# Nanobody variants against a DUF6318 protein

The target is a DUF6318 domain-containing protein from Micrococcaceae, possibly represented here by a single domain.

Target sequence: MLPEVAKTETKEGLEAFARYWYSTLSYAYETGDMGPLEAISGPACASCAKVRTEVTDWHAEGRWLAGGKMVVEGVHSDFIETGPREYQAIVQVYQDTVDYHLPDGTIKGSVPRKPAMGDIVVAEFAGGGWKAKTVEHLVQ

Starting nanobody (VHH) sequence: EVQLVESGGGLVQPGRSLTLSCAASGFTISNALLGWYRQAPGKQRELVAAIIGRTAIEADSVKGRFTISRDNAKNSIYLQMNSLRPEDTALYYCAAYDLETNEQYWGQGTQVTVSS

Computed backbone of the complex, before any changes:
Amino acid sequence: MLPEVAKTETKEGLEAFARYWYSTLSYAYETGDMGPLEAISGPACASCAKVRTEVTDWHAEGRWLAGGKMVVEGVHSDFIETGPREYQAIVQVYQDTVDYHLPDGTIKGSVPRKPAMGDIVVAEFAGGGWKAKTVEHLVQ
Amino acid sequence: EVQLVESGGGLVQPGRSLTLSCAASGFTISNALLGWYRQAPGKQRELVAAIIGRTAIEADSVKGRFTISRDNAKNSIYLQMNSLRPEDTALYYCAAYDLETNEQYWGQGTQVTVSS
Repeated sequence: MLPEVAKTETKEGLEAFARYWYSTLSYAYETGDMGPLEAISGPACASCAKVRTEVTDWHAEGRWLAGGKMVVEGVHSDFIETGPREYQAIVQVYQDTVDYHLPDGTIKGSVPRKPAMGDIVVAEFAGGGWKAKTVEHLVQ
Repeated sequence: EVQLVESGGGLVQPGRSLTLSCAASGFTISNALLGWYRQAPGKQRELVAAIIGRTAIEADSVKGRFTISRDNAKNSIYLQMNSLRPEDTALYYCAAYDLETNEQYWGQGTQVTVSS
């Protein structure tokens, strides 16, 4: 659920929004429901498109993903306007193990937990809320 | 041709400081996500610090001891490493993601060895 502070054009609001964004990513991996993530992301978000492909492909035909929770270890923003009502936050984050299940429940494969990565969230505040314009990893 | 060239590594005693430098050429760092990674023998490469603009993070294991910074005029990235410990021994890599071109770059690495 989006915290009330995330509805403000403030450092605290942006940082709360960034944490919320990763919670909607976790939800997408667990459920296959891209709706919440896409509702708060812009059309140019390339990492969102990659997630959509993986999640949609695997949650088809009775298959599902389990785990894959995004764990945010830190969020930091100096709250500097880099464009019209556009701000940036760096997020230290990792994804827990993702198990790929077949329709009968057996695990086809597993992607183990990886060390935390540095992500940049570029977000724009408009209409009383944030939208992630891009989310990028510092090298893959 | 894009290059990232690290320097400033070496052998130091525990408790001492080092400054790593990373000189970028072939692109401008002002609109890039920049960072330092390290890899110790037998371990996975791990994020040490990242910066875009003035926004920076440091990994928990180095928070309060290491500081990432940038100098746009010199097109360079820095890592100030204070209160060094033996567990900081690693090959340190500079990395960049150019937001204008969507290209990613790595340096070749500079060795830091902390030993009494």

The site spans strands and loops of the target, mixing hydrophobic residues (I90, M117, I120, L138, V139) with polar and acidic ones (H76, D78, Q88, Q92, E136). Numbering runs sequentially along each chain, without an antibody scheme.

All structures and binding outcomes here are computed predictions, not measurements. Each design adds a mutation to the reference, meaning the best design so far, and is compared with it.

## 1. I52V

Is the I52V version a better binder than the reference?

Result: No, they are predicted to be on par, so the starting design stays. In CDR2, the binder's I52 rests against target Q88, I90 and I120. Valine, one carbon smaller, keeps I90 and I120 but loses Q88. The remaining hydrophobic contact seems to serve about as well.

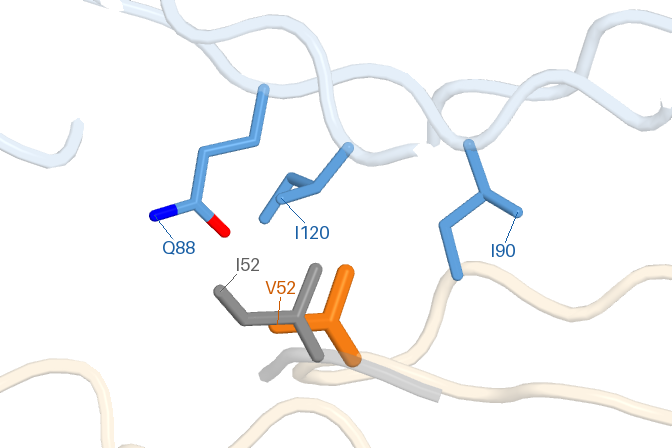
I52V with target Q88, I90 and I120, showing the old side chain in gray, the new in orange and the target residues in blue. Throughout, dashed lines are the polar contacts of just the one model drawn; some don't hold up in repeat predictions, and the text doesn't count them.

## 2. R54Y

Good or bad for binding: R54Y?

Result: Bad, by prediction. The CDR2 arginine only grazes target D78 and I80, and the tyrosine version cannot be placed reliably. Losing a positive charge near acidic D78 may matter, but such light contact explains little.

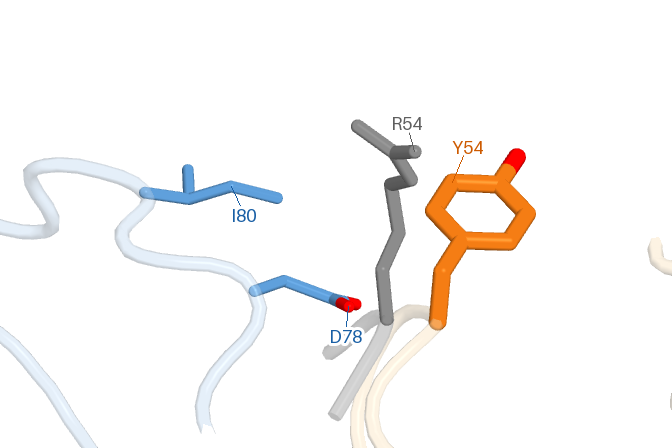
R54Y with target D78 and I80.

## 3. L33Y

Does L33Y help or harm binding?

Result: It harms predicted binding. The binder's L33, in CDR1, lies against target I120 and L138. With tyrosine, no dependable binding arrangement emerges. A larger ring with a polar tip may fit poorly against these aliphatic side chains.

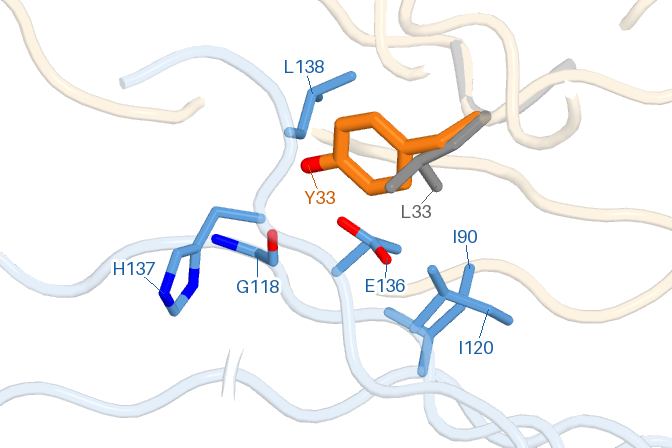
L33Y laid onto the earlier design's pose, with target residues including I120 and L138.

## 4. L33R

Would L33R make a better binder than the reference?

Result: No, it is predicted to be poorer, and leucine stays. The arginine version also has an uncertain position on the target. Its charge probably suits target I120 and L138 badly, and like tyrosine it is longer and more polar than leucine.

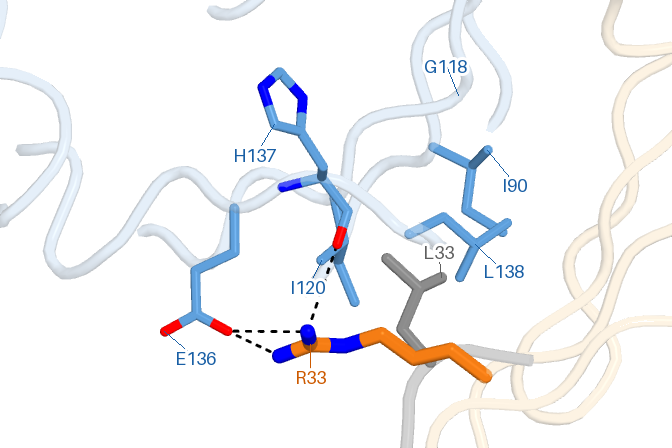
L33R with target residues including I120, E136 and L138.

## 5. I52F

Is I52F good or bad for binding?

Result: Good, with a large predicted gain, and this design becomes the reference. Phenylalanine keeps the contacts with target Q88 and I120 while giving up I90. Elsewhere, binder L33 now reaches target D119 and H137, and framework Y37 gains a hydrogen bond to the backbone of target A116.

Binder T55 loses its backbone-mediated hydrogen bonds with target D78, and binder I57 leaves target Q92. The aromatic ring may therefore help by changing how the whole nanobody sits.

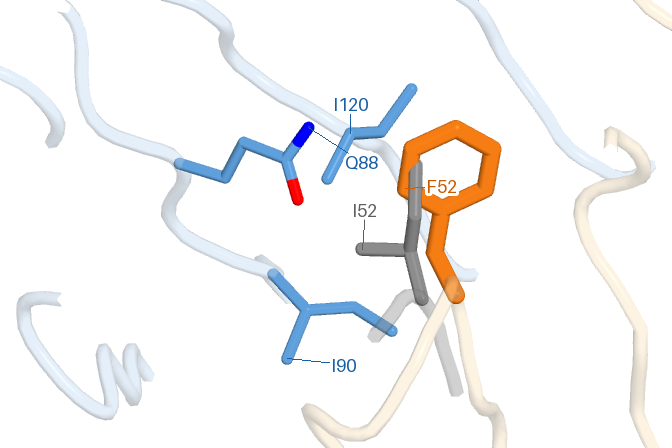
I52F with target Q88, I90 and I120.

## 6. Q104F

Plainly put, does Q104F help or harm?

Result: It greatly harms predicted binding. In CDR3, Q104 hydrogen-bonds to the backbone of target L138 and Q140 and touches V139. Phenylalanine touches the same residues but cannot form those bonds, which likely accounts for the drop. Binder Q44 and Y97 also lose contact with target P115 and Q140, respectively.

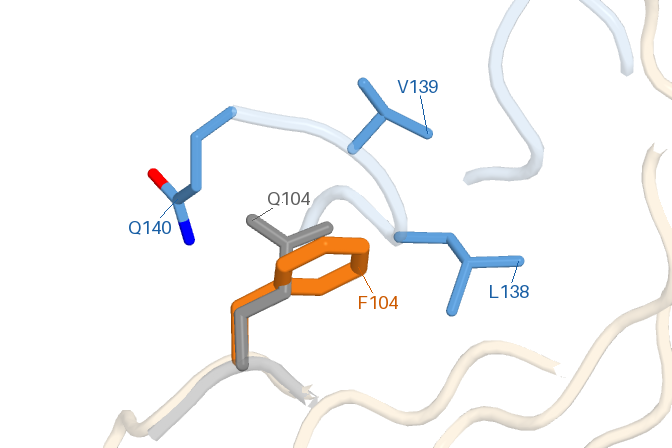
Q104F with target L138, V139 and Q140.

## 7. A56T

Does the A56T version bind better than the reference?

Result: No, it is predicted to be far poorer. Alanine and threonine at this CDR2 position both merely brush target H76 and I90, so local contacts do not explain it. The effect may be indirect: binder Y37 loses its bond to target A116, while binder Y97 trades contact with target Q140 for a hydrogen bond to E136.

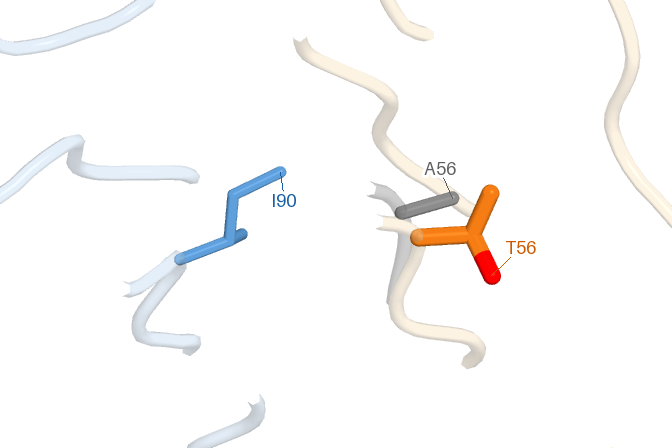
A56T with target I90.

## 8. A95F

Good or bad for binding: A95F?

Result: Very bad, by prediction. The small A95 of CDR3 sits against target L138. With phenylalanine the complex cannot be modelled with confidence, suggesting too little room for a ring.

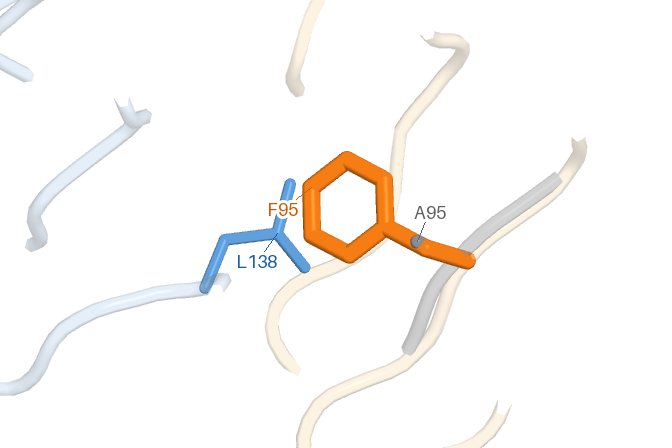
A95F laid onto the earlier design's pose, with target L138.

## 9. F52W

Does F52W help binding or harm it?

Result: It harms predicted binding severely. Binder F52 fits against target Q88 and I120, whereas the tryptophan version finds no reliable placement. Its fused rings may exceed the space available.

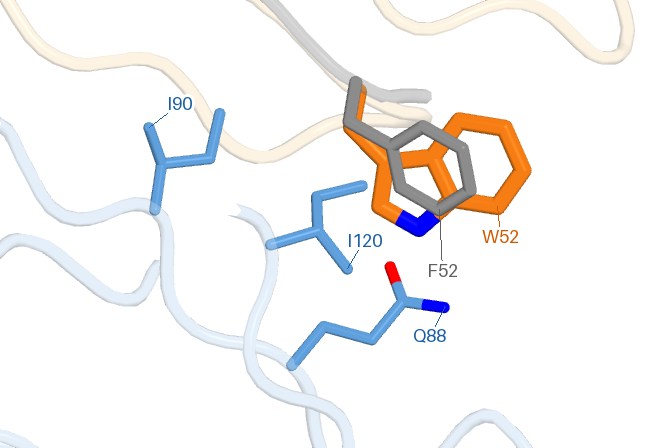
F52W with target Q88, I90 and I120.

## 10. T55A

Is the nanobody a better binder with T55A?

Result: No, it is expected to be poorer. In the reference, T55 of CDR2 leans on target H76 and I90 and hydrogen-bonds to D78. Alanine hardly reaches any of them, and binder Y37 loses its bond to target A116. Both the threonine's hydroxyl and its packing probably contribute.

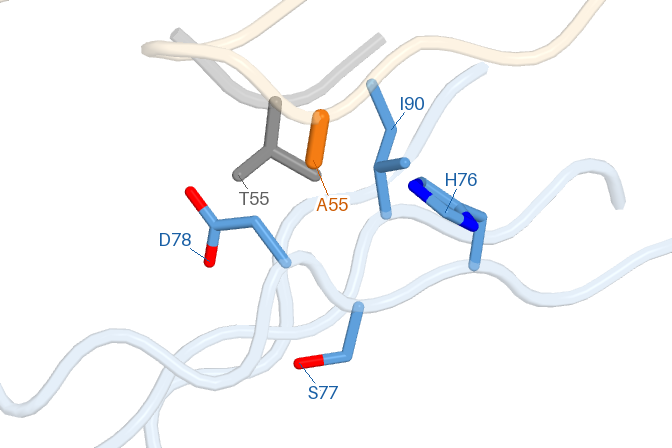
T55A with target H76, S77, D78 and I90.

## 11. G35A

Is G35A good or bad for binding?

Result: Bad, with a large predicted loss. Binder G35, in CDR1, only skims target L138, yet adding a methyl group leaves the binding arrangement uncertain. The methyl may crowd L138 or disturb the nanobody's own packing.

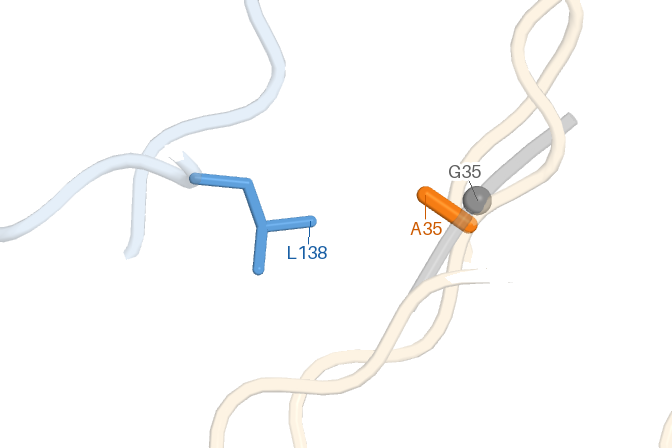
G35A with target L138.

## 12. N102K

Does N102K help or harm?

Result: It helps predicted binding and joins I52F in the reference. N102, in CDR3, has no lasting contact with the target. The longer, positively charged lysine forms a salt bridge with target E136, and binder L99 now touches E136 too. Pairing with this acidic residue is the likely benefit.

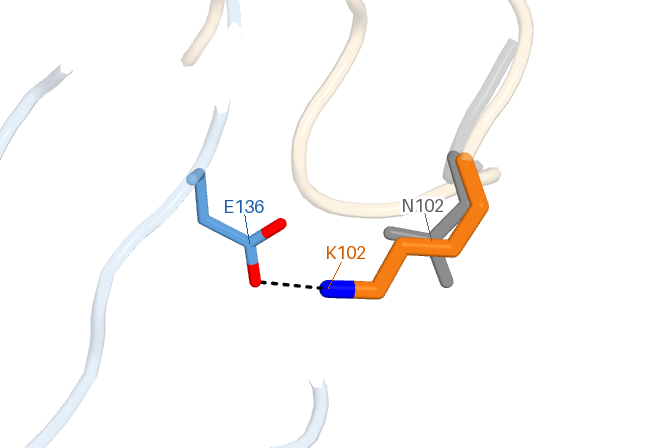
N102K with target E136.

## 13. T55N

Is the T55N version a better binder than the reference?

Result: Yes, it is predicted to be better and becomes the reference. Before this mutation, binder T55 contacts target H76 and I90 but no longer shows a bond to D78. Asparagine gives up H76, keeps I90 and hydrogen-bonds to the backbone of D78. Its amide may reach that loop more readily than threonine's hydroxyl.

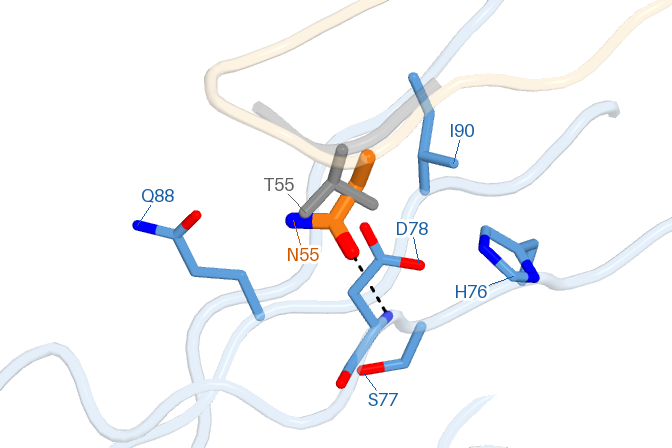
T55N with target H76, S77, D78, Q88 and I90.

## 14. A95Y

Good or bad for binding: A95Y?

Result: Very bad, by prediction, so alanine stays. Tyrosine still touches target L138, but binder L33, Y37 and Y97 lose their packing against target D119, L138 and E136, respectively. As with phenylalanine, the ring seems too bulky and may push the surfaces apart.

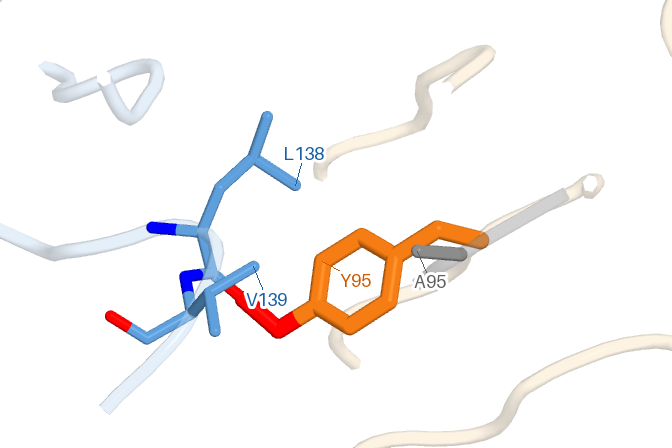
A95Y with target L138 and V139.

## 15. F52S

In plain terms, does F52S help or harm?

Result: It harms predicted binding, so phenylalanine stays. Serine retains target I120 but loses Q88, and a new hydrogen bond from binder Y97 to target E136 does not compensate. A small polar side chain probably leaves this spot underfilled.

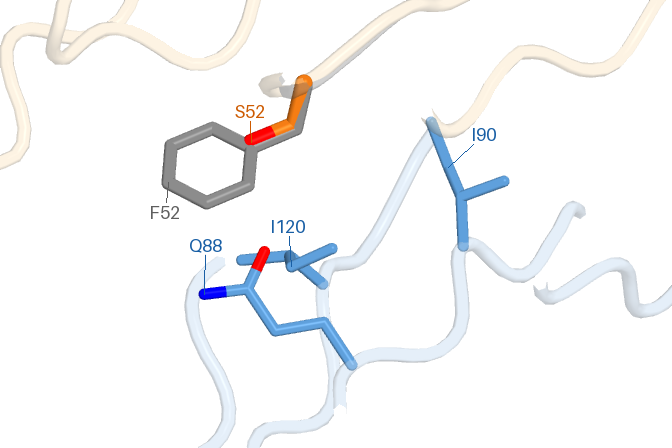
F52S with target Q88, I90 and I120.

## Which design ranks highest?

The best design carries I52F, T55N and N102K, and is predicted to bind far better than the start, with a confidently modelled interface.

Final sequence: EVQLVESGGGLVQPGRSLTLSCAASGFTISNALLGWYRQAPGKQRELVAAIFGRNAIEADSVKGRFTISRDNAKNSIYLQMNSLRPEDTALYYCAAYDLETKEQYWGQGTQVTVSS

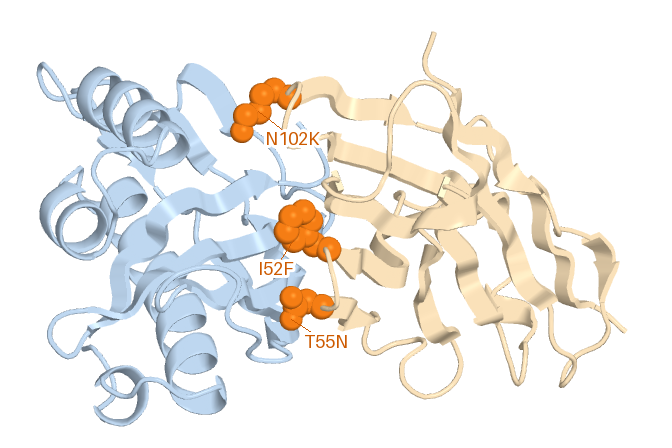
The final complex, with the target in pale blue, the binder in pale orange and side chains that differ from the start as orange spheres.

## What does this target want from a binder?

The predictions favor closely fitted hydrophobic contact around target I120 and L138. At binder position 33, leucine outranks tyrosine and arginine. At 52, phenylalanine outranks both the smaller residues tried and the larger tryptophan. Framework Y37, Q44, L47 and W106 extend the interface, though none is varied here.

Around this core, they favor polar partners: asparagine at binder position 55 for the backbone of target D78, lysine at 102 for target E136, and glutamine at 104 for the backbone around target Q140.

They also favor keeping binder G35, A56 and A95 small, and avoiding the aromatic replacements tried at binder R54 and Q104. Light contact with the target does not mean that a position has room for a larger side chain.